# Antibiotic biosynthesis monooxygenase: a minibinder, variant by variant

The target is an antibiotic biosynthesis monooxygenase from Gemmatimonadota; the sequence may be one domain of it.

Target sequence: MPRVLTAVRVTVGPAQETEWLATVHALAARLVSRGMHLWVFRARDEAGAFLEFTEGKDDAQHRRHGPADAEEAGLERRLLELAHYPTTSVPVWEEVPTPSPEARS

Starting binder sequence: MKEEILAKADELFAPYEDLSPEIARNKREAREIVRRSGDPVAELLRFLKTGDIEYQAQKAVYRLISFVEEKEAEARR

Predicted structure:
């Protein structure tokens, strides 16, 4: 089954960045315990810009990436207080299997 | 079963619904799909694909779909 992910662009002010990253990492740890991944990548050429990926091993798992309980909802609310998230829905992407690598040299 | 699913929808939207009137609308739309008979999983998935949905509402609706699937599976056992 193909992996599935969402990716969102987030912007964070310099005064909030440390707390935002700590909060994202706390949420990521919760997702890992459920078999999912949350990754954060910093934009190299734009201060305060990050790309946040949420990935599941398949569609059914990825559908559960939102908060599972009140603790996770609180973490997510804190992220929304610290940073600017998209206001519109985002597409869900699925992995396209890599063809045989053998032909490359 | 529907009352339990509607209560779950209220729980899932509670962190977000006061952030914008659009999210509150998304909650009403999702609840209406649940309230109607038929296939709420399929209709909620269609809502995600074709509806005008805010990002936080999208996450709540995905969770709601998972909850409905669990309740439907329980009912079949």
């Amino acid at each position: 089954m193909p992996r599935v992910l969402t990716a969102v662009r987030v912007t964070v002010g310099p005064a909030q960045e440390t707390e935002w990253l700590a909060t994202v990492h706390a949420l990521a740890a919760r997702l890992v315990s459920r078999g999912m991944h949350l990754w954060v990548f910093r934009a190299r050429d734009e201060a305060g810009a990050f790309l946040e990926f949420t990935e599941g091993k398949d569609d059914a798992q990825h559908r559960r990436h939102g908060p599972a309980d009140a603790e996770e909802a609180g973490l997510e609310r804190r992220l929304l207080e610290l940073a600017h998230y998209p206001t519109t829905s985002v597409p869900v992407w699925e992995e396209v299997p890599t063809p045989s690598p053998e032909a490359r040299s | 079963m529907k009352e339990e699913i509607l209560a779950k929808a209220d729980e899932l939207f509670a962190p977000y619904e006061d952030l914008s009137p659009e999210i509150a609308r998304n909650k009403r739309e999702a609840r209406e799909i649940v309230r109607r008979s038929g296939d709420p999983v399929a209709e909620l998935l269609r809502f995600l694909k074709t509806g005008d949905i805010e990002y936080q509402a999208q996450k709540a609706v995905y969770r709601l779909i998972s909850f409905v699937e669990e309740k439907e599976a329980e009912a079949r056992r």

Structures and binding outcomes here are all computed from models, and no experiment has yet tested them.

## Tyrosine 55 to tryptophan, glutamine 58 to glutamate, isoleucine 65 to valine

Would the variant with tyrosine 55 to tryptophan, glutamine 58 to glutamate and isoleucine 65 to valine bind the target less well than the reference, which is for now the starting design?

Yes, it is predicted to bind less well, so the reference stays. All three residues sit on the binder's helix 4. Tyr55 packs on the target's Val8, Pro86 and Val90; Trp55 keeps Val8 and Val90 but trades Pro86 for Thr6 and Arg64. Gln58 hydrogen-bonds to the backbone of the target's Val90, while Glu58 forms a salt bridge with the target's Arg64 instead. Residue 65 has little contact either way. The whole binder also shifts, and Tyr16 loses its hydrogen bond to the target's Glu76. The new charge pair probably doesn't repay these losses, though the three mutations can't be separated.

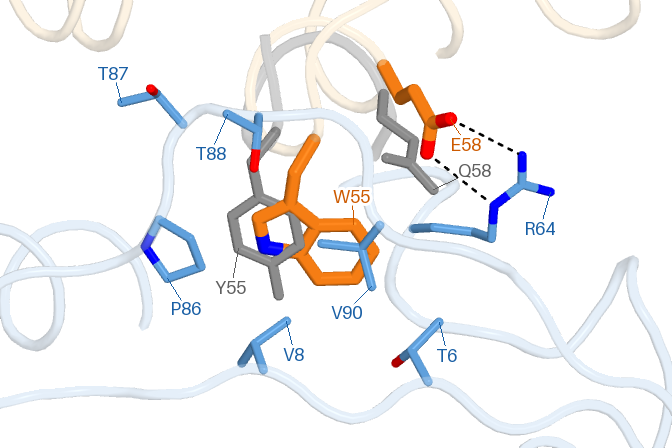
Close-up of tyrosine 55 to tryptophan and glutamine 58 to glutamate, with the old side chains gray, the new ones orange, and the target's Thr6, Val8, Arg64, Pro86, Thr87, Thr88 and Val90 blue. Here and below, any dashes link polar atoms that lie close in one sampled model; the discussion ignores those that don't recur across predictions.

## Tyrosine 55 to isoleucine, glutamine 56 to leucine, lysine 59 to threonine

Are tyrosine 55 to isoleucine, glutamine 56 to leucine and lysine 59 to threonine together something I'd regret ordering, binding-wise?

Probably; predicted binding gets far worse, and the reference is kept. In the reference, Tyr55 packs on the target's Val8, Pro86 and Val90, Gln56 rests on the target's Leu80, and Lys59 makes a salt bridge with the target's Glu76. The model can't place this variant dependably, so its new contacts can't be read. One likely cost is the salt bridge, since threonine carries no charge, but the triple change doesn't show which mutation matters most.

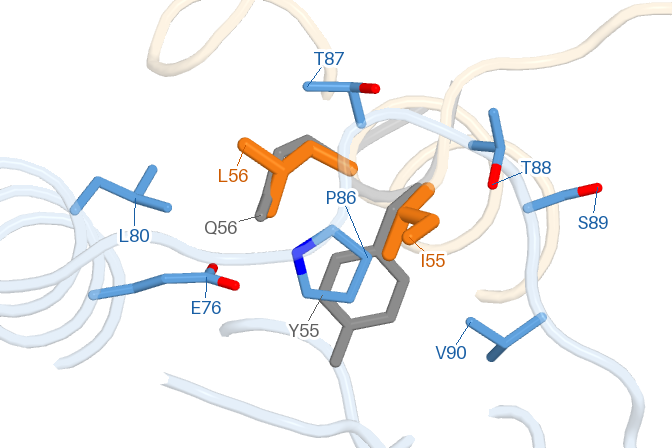
Close-up of tyrosine 55 to isoleucine and glutamine 56 to leucine, the variant laid onto the earlier design's pose, with the target's Glu76, Leu80, Pro86, Thr87, Thr88, Ser89 and Val90.

## Glutamate 54 to methionine, arginine 63 to phenylalanine, glutamate 70 to glutamine

Does combining glutamate 54 to methionine, arginine 63 to phenylalanine and glutamate 70 to glutamine render the binder less effective at binding the target?

Yes, far less effective by prediction, and the reference doesn't change. Glu54, in the loop before helix 4, only brushes the target's Thr87, Thr88 and Ser89. On the helix, Arg63 packs on the target's Arg64, Gly66 and Ala68 and hydrogen-bonds to Gly66's backbone, despite lying near the target's like-charged Arg34. Glu70 pairs with the target's Arg64. Phenylalanine can't supply arginine's hydrogen bond, and glutamine can't supply glutamate's charge, so both may contribute. With no reliable placement for the variant, the blame stays shared.

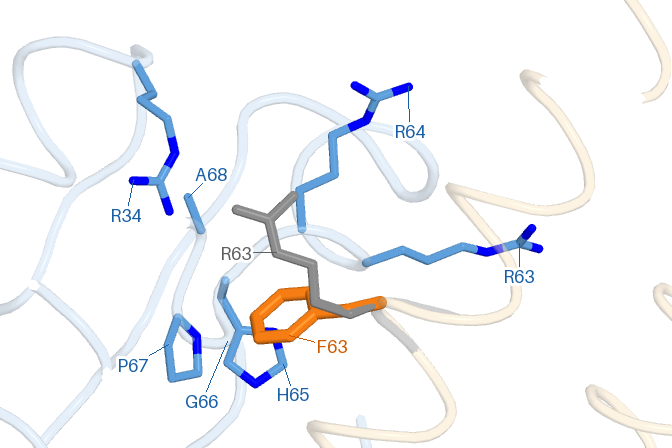
Close-up of arginine 63 to phenylalanine, the variant laid onto the earlier design's pose, with the target's Arg34, Arg63, Arg64, His65, Gly66, Pro67 and Ala68.

## Glutamate 54 to asparagine, tyrosine 55 to serine, lysine 59 to tyrosine

Gain, loss or no change from glutamate 54 to asparagine, tyrosine 55 to serine and lysine 59 to tyrosine?

Loss, and a large one in the prediction; the reference holds. Tyr55 offers a broad ring to the target's Val8, Pro86 and Val90, and serine is too small to fill that space. Lys59 packs on the target's His65 and Gly66 and pairs with Glu76, a charge interaction that tyrosine can't make. Either loss could plausibly hurt. The variant's own interface is too uncertain to describe, and residue 54 changes alongside the other two.

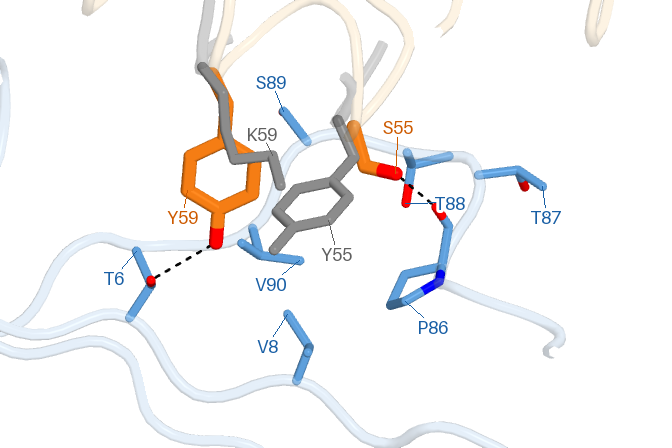
Close-up of tyrosine 55 to serine and lysine 59 to tyrosine, with the target's Thr6, Val8, Pro86, Thr87, Thr88, Ser89 and Val90.

## Glutamate 54 to serine, glutamine 56 to phenylalanine

If you have time, could you check for me whether glutamate 54 to serine with glutamine 56 to phenylalanine gives the target a stronger partner than the reference?

Yes, a far stronger partner by prediction, and both mutations are carried into the new reference. Gln56 touches only the target's Leu80, whereas Phe56 packs on Glu76, Leu79, Leu80 and Tyr85. Leu19 on helix 1 now packs on the target's Leu80 and Glu81 too. Some contacts go, including Tyr55's backbone bond to Thr87 and Lys59's packing on Gly66. A large nonpolar ring against this greasy patch is a reasonable explanation, but Ser54, still only grazing the target, arrives at the same time.

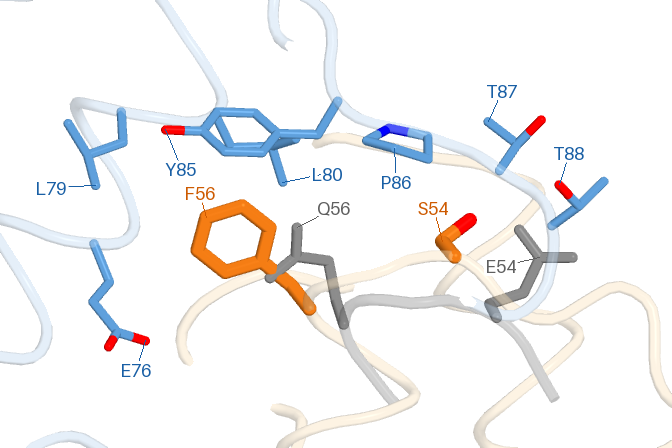
Close-up of glutamine 56 to phenylalanine and glutamate 54 to serine, with the target's Glu76, Leu79, Leu80, Tyr85, Pro86, Thr87 and Thr88.

## Tyrosine 55 to methionine, phenylalanine 56 to tyrosine, glutamate 69 to phenylalanine

Would the variant with tyrosine 55 to methionine, phenylalanine 56 to tyrosine and glutamate 69 to phenylalanine bind the target less well than the reference?

Yes, much less well in the prediction, so the reference survives. Its Tyr55 packs on the target's Val8, Tyr85 and Val90, with a backbone bond to Pro86. Phe56 covers Glu76, Leu79, Leu80 and Tyr85, and Glu69, further along helix 4, pairs with the target's Arg63. Phenylalanine at 69 gives up that charge pair, and tyrosine at 56 brings a polar hydroxyl to a mostly greasy patch. Either might matter, but the variant has no trustworthy placement to settle it.

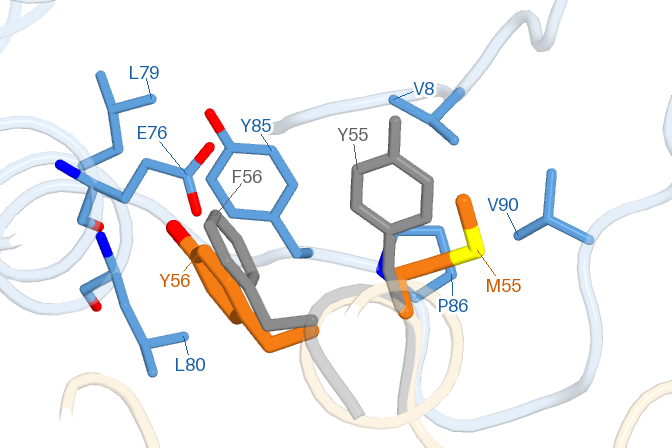
Close-up of tyrosine 55 to methionine and phenylalanine 56 to tyrosine, the variant laid onto the earlier design's pose, with the target's Val8, Glu76, Leu79, Leu80, Tyr85, Pro86 and Val90.

## Serine 66 to alanine

Is serine 66 to alanine something I'd regret ordering, binding-wise?

Not really; predicted binding is about unchanged, and the reference keeps its serine. Residue 66, on helix 4, packs on the target's Arg64 as either serine or alanine. Elsewhere, Gly51's backbone gains a hydrogen bond to the target's Ser89, while Arg63 loses one to Pro67's backbone. Both side chains are small, and serine's hydroxyl makes no listed bond here, which fits the even result.

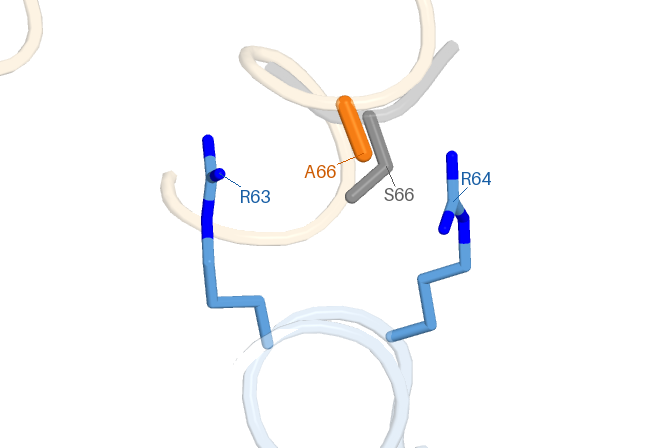
Close-up of serine 66 to alanine, with the target's Arg63 and Arg64.

## Proline 15 to valine, leucine 19 to isoleucine, aspartate 52 to asparagine

Does combining proline 15 to valine, leucine 19 to isoleucine and aspartate 52 to asparagine render the binder less effective at binding the target?

No, it is predicted to be more effective, and all three mutations join the reference. On helix 1, residue 15 still packs on the target's Ala73 and its backbone still bonds to Arg77; residue 19 still packs on Arg77, Leu80 and Glu81. Residue 52, in the loop, still lies only near Thr87 and Thr88. Two contacts even disappear: Tyr16's packing on Glu76 and Arg63's bond to Pro67's backbone. The contacts therefore don't explain the gain, and it can't be assigned to one mutation.

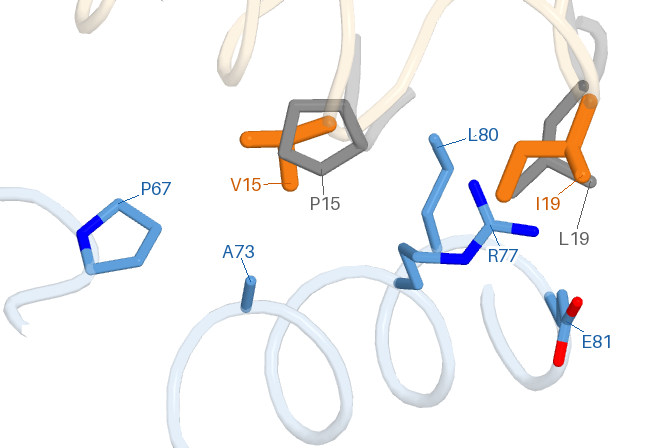
Close-up of leucine 19 to isoleucine and proline 15 to valine, with the target's Pro67, Ala73, Arg77, Leu80 and Glu81.

## Tyrosine 55 to leucine, arginine 63 to leucine

Gain, loss or no change from tyrosine 55 to leucine with arginine 63 to leucine?

Loss, again a large predicted one, and the reference is retained. Leu55 still packs on the target's Val8 and Val90 and picks up Pro86, Thr88 and Ser89, but it loses tyrosine's hydrogen bond to Thr6. Leu63 keeps Arg64 and Gly66, yet loses His65 and the hydrogen bond to Arg64's backbone. Leucine can't replace either polar bond, which may be why extra packing doesn't rescue the variant. The two positions can't be told apart here.

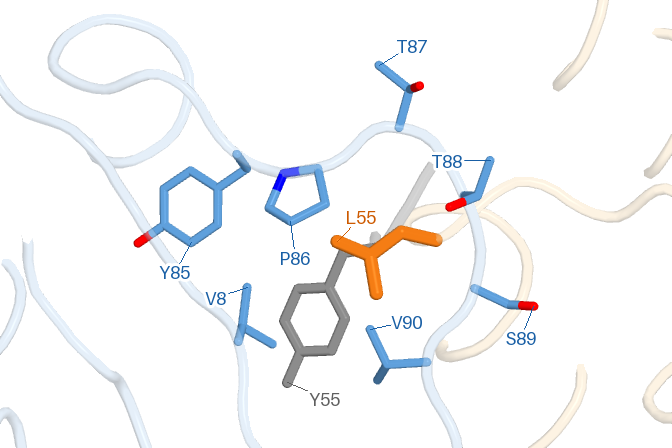
Close-up of tyrosine 55 to leucine, with the target's Val8, Tyr85, Pro86, Thr87, Thr88, Ser89 and Val90.

## Isoleucine 19 to tyrosine

If you have time, could you check for me whether isoleucine 19 to tyrosine gives the target a stronger partner than the reference?

No, a weaker one by prediction, so isoleucine stays. Tyr19 keeps the packing on the target's Arg77, Leu80 and Glu81 and adds a hydrogen bond to Arg77. Around it, though, Asp18 loses its salt bridge with that same arginine, Tyr16 exchanges Leu80 for Glu76, and Phe56 lets go of Glu76. The bulkier ring probably disturbs its neighbors more than its new bond repays.

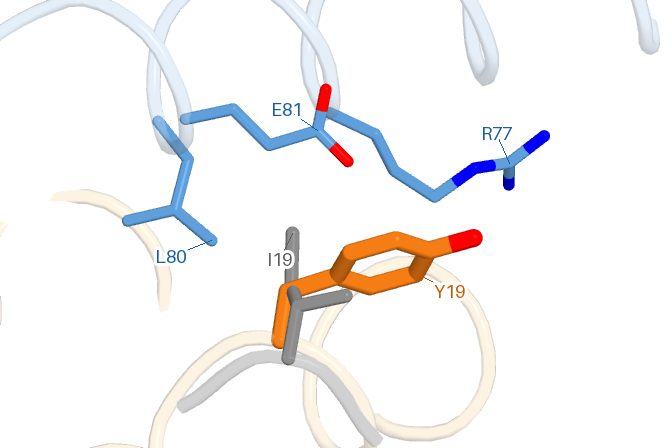
Close-up of isoleucine 19 to tyrosine, with the target's Arg77, Leu80 and Glu81.

## Aspartate 18 to serine, serine 54 to threonine, tyrosine 62 to isoleucine

Would the variant with aspartate 18 to serine, serine 54 to threonine and tyrosine 62 to isoleucine bind the target less well than the reference?

Yes, far less well in the prediction, and the reference stands. Asp18, on helix 1, forms a salt bridge with the target's Arg77; Ser18 manages only a hydrogen bond. Thr54 packs a little better on Thr87. On helix 4, Tyr62 spans the target's Arg63 and Val92, while Ile62 reaches only Arg63. Losing a charge pair and an aromatic contact plausibly costs more than threonine adds, but the shares are unknown.

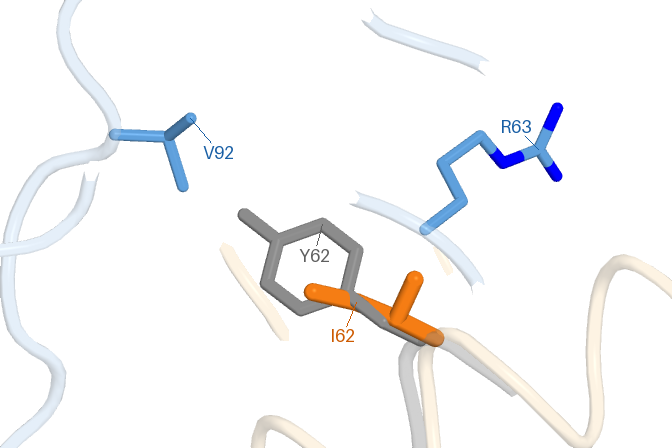
Close-up of tyrosine 62 to isoleucine, with the target's Arg63 and Val92.

## Glutamine 58 to methionine

Is glutamine 58 to methionine something I'd regret ordering, binding-wise?

Probably; predicted binding gets worse, and glutamine remains in the reference. Gln58 hydrogen-bonds to the backbones of the target's Thr88 and Val90 while packing on Ser89 and Val90. Met58 keeps only the Val90 packing, and Tyr55 loses its own contact with Val90. Arg63 gains a bond to Pro67's backbone, apparently not enough to compensate. Methionine is of similar length but lacks the amide, so the lost polar bonds are the likely reason.

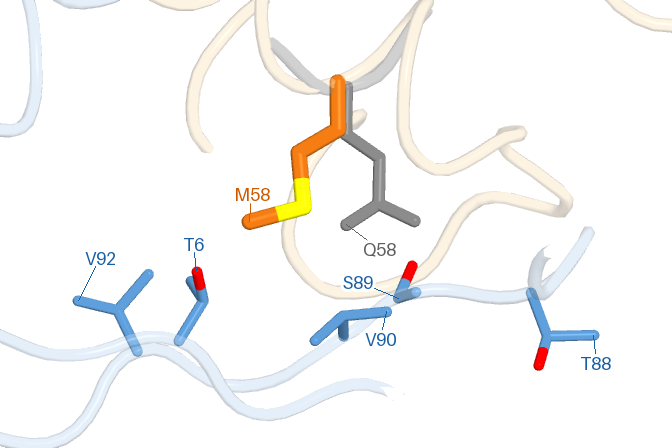
Close-up of glutamine 58 to methionine, with the target's Thr6, Thr88, Ser89, Val90 and Val92.

## Glutamate 70 to aspartate

Does glutamate 70 to aspartate render the binder less effective at binding the target?

No, more effective by prediction, and Asp70 enters the reference. Near the end of helix 4, both acids form a salt bridge with the target's Arg64. Aspartate is shorter but carries the same charge. Because the listed contact is identical before and after, it shows why binding is kept, not why it improves.

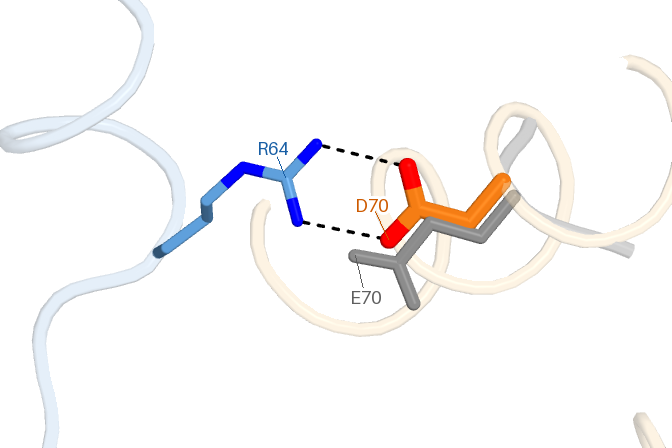
Close-up of glutamate 70 to aspartate, with the target's Arg64.

## Arginine 63 to methionine

Gain, loss or no change from arginine 63 to methionine?

Loss, a large one in the prediction, with no other mutation to share it; arginine stays. Arg63 packs on the target's Arg64, His65 and Gly66, whereas Met63 touches Gly66 and Pro67. Tyr55 swaps its hydrogen bond to Thr6 for one to His65, and Phe56 loses Leu79. Tyr16 and Lys59 gain some packing. Methionine lacks arginine's charge and hydrogen-bonding ability, which may matter here, though the contact changes look modest for so large a drop.

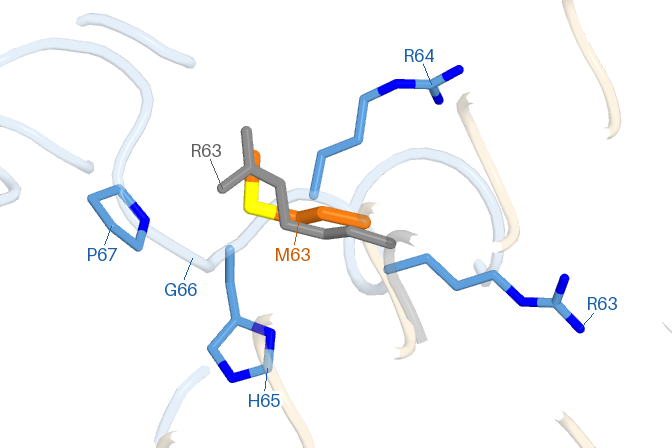
Close-up of arginine 63 to methionine, with the target's Arg63, Arg64, His65, Gly66 and Pro67.

## Glutamine 58 to asparagine

If you have time, could you check for me whether glutamine 58 to asparagine gives the target a stronger partner than the reference?

No, a far weaker one by prediction, and the reference is unchanged. Gln58 packs on the target's Val90 and hydrogen-bonds to its backbone; Asn58 hardly meets that residue. Tyr55 also loses its bond to Thr6, and Phe56 its packing on Leu79. Asparagine has the same amide on a shorter side chain, so reach is the probable problem.

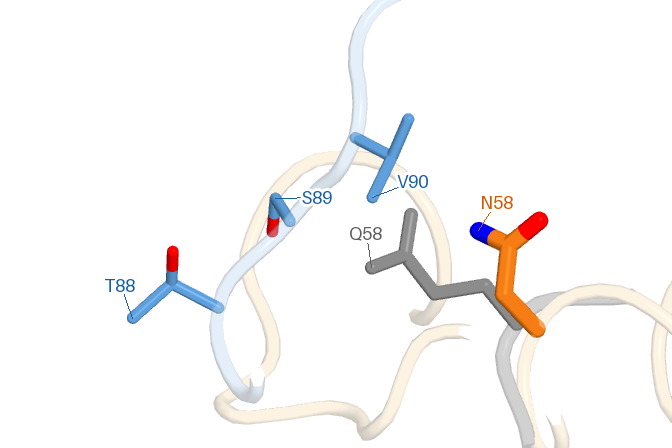
Close-up of glutamine 58 to asparagine, with the target's Thr88, Ser89 and Val90.

## Glutamate 69 to tyrosine

Would the glutamate 69 to tyrosine variant bind the target less well than the reference?

No, about as well in the prediction, so the reference keeps glutamate. Glu69 forms a salt bridge with the target's Arg63; Tyr69 packs on that arginine instead, and neighboring Ser66 gains a hydrogen bond to it. An aromatic ring can sit favorably against arginine, which may offset the lost charge pair.

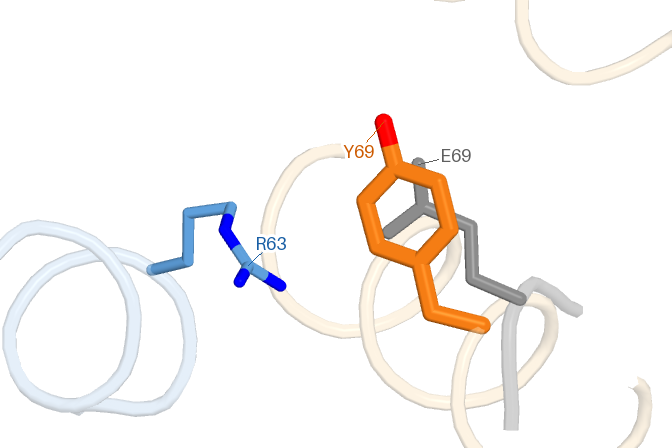
Close-up of glutamate 69 to tyrosine, with the target's Arg63.

## Aspartate 18 to glutamate, isoleucine 23 to threonine

Are aspartate 18 to glutamate and isoleucine 23 to threonine together something I'd regret ordering, binding-wise?

Probably; predicted binding gets far worse, and the reference is kept. Asp18 pairs with the target's Arg77, but the longer Glu18 makes no lasting contact despite its equal charge. Ile23, on helix 2, lies near the target's Leu80, and the more polar Thr23 loses even that. Val15's backbone bond to Arg77 and Gly51's to Ser89 vanish too. The lost salt bridge is a likely factor, but residue 23 changes with it.

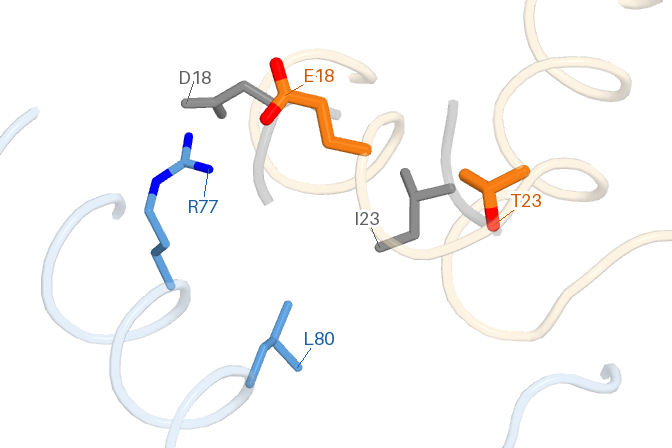
Close-up of aspartate 18 to glutamate and isoleucine 23 to threonine, with the target's Arg77 and Leu80.

## The best design and what this target wants

The overall best is the reference that gained Asp70, predicted to bind far better than the starting design. It combines Val15, Ile19, Asn52, Ser54, Phe56 and Asp70.

Final binder sequence: MKEEILAKADELFAVYEDISPEIARNKREAREIVRRSGDPVAELLRFLKTGNISYFAQKAVYRLISFVEDKEAEARR

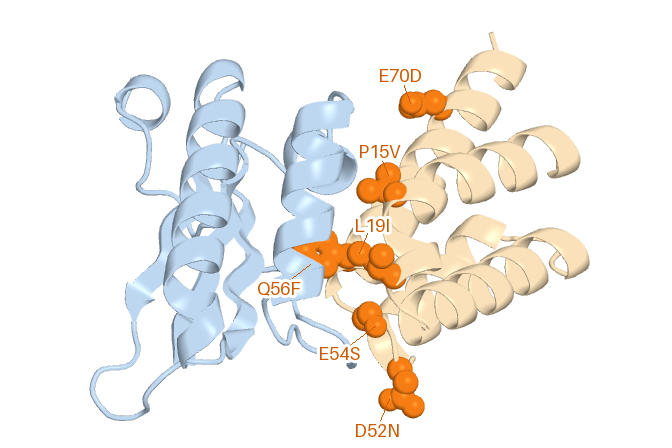
The whole final complex, with the target pale blue, the binder pale orange, and the side chains that differ from the start as orange spheres.

The predictions favor a greasy center with polar, charged surroundings. Position 56 appears to want a large nonpolar ring against the target's Leu79, Leu80 and Tyr85, although phenylalanine arrived together with Ser54. At 55, tyrosine is the safe choice: tryptophan, isoleucine, serine, methionine and leucine all appear in losing variants, but never alone.

The clearest evidence comes from single mutations. Position 58 favors glutamine, long enough and polar enough to bond to Val90's backbone; methionine lacks the polarity and asparagine the length. Position 63 favors arginine over methionine. Position 19 suits isoleucine better than tyrosine. Position 70 favors a negative charge facing the target's Arg64, with aspartate ahead of glutamate.

Asp18 facing Arg77, Lys59 facing Glu76 and Tyr62 across Arg63 and Val92 look worth keeping, though each was only changed in company. Positions 66 and 69 are more forgiving: alanine and tyrosine, respectively, are predicted to do about as well. What to avoid is giving up a charge pair or a backbone-directed hydrogen bond merely for more greasy contact, and assuming that a similar side chain of different length will still reach.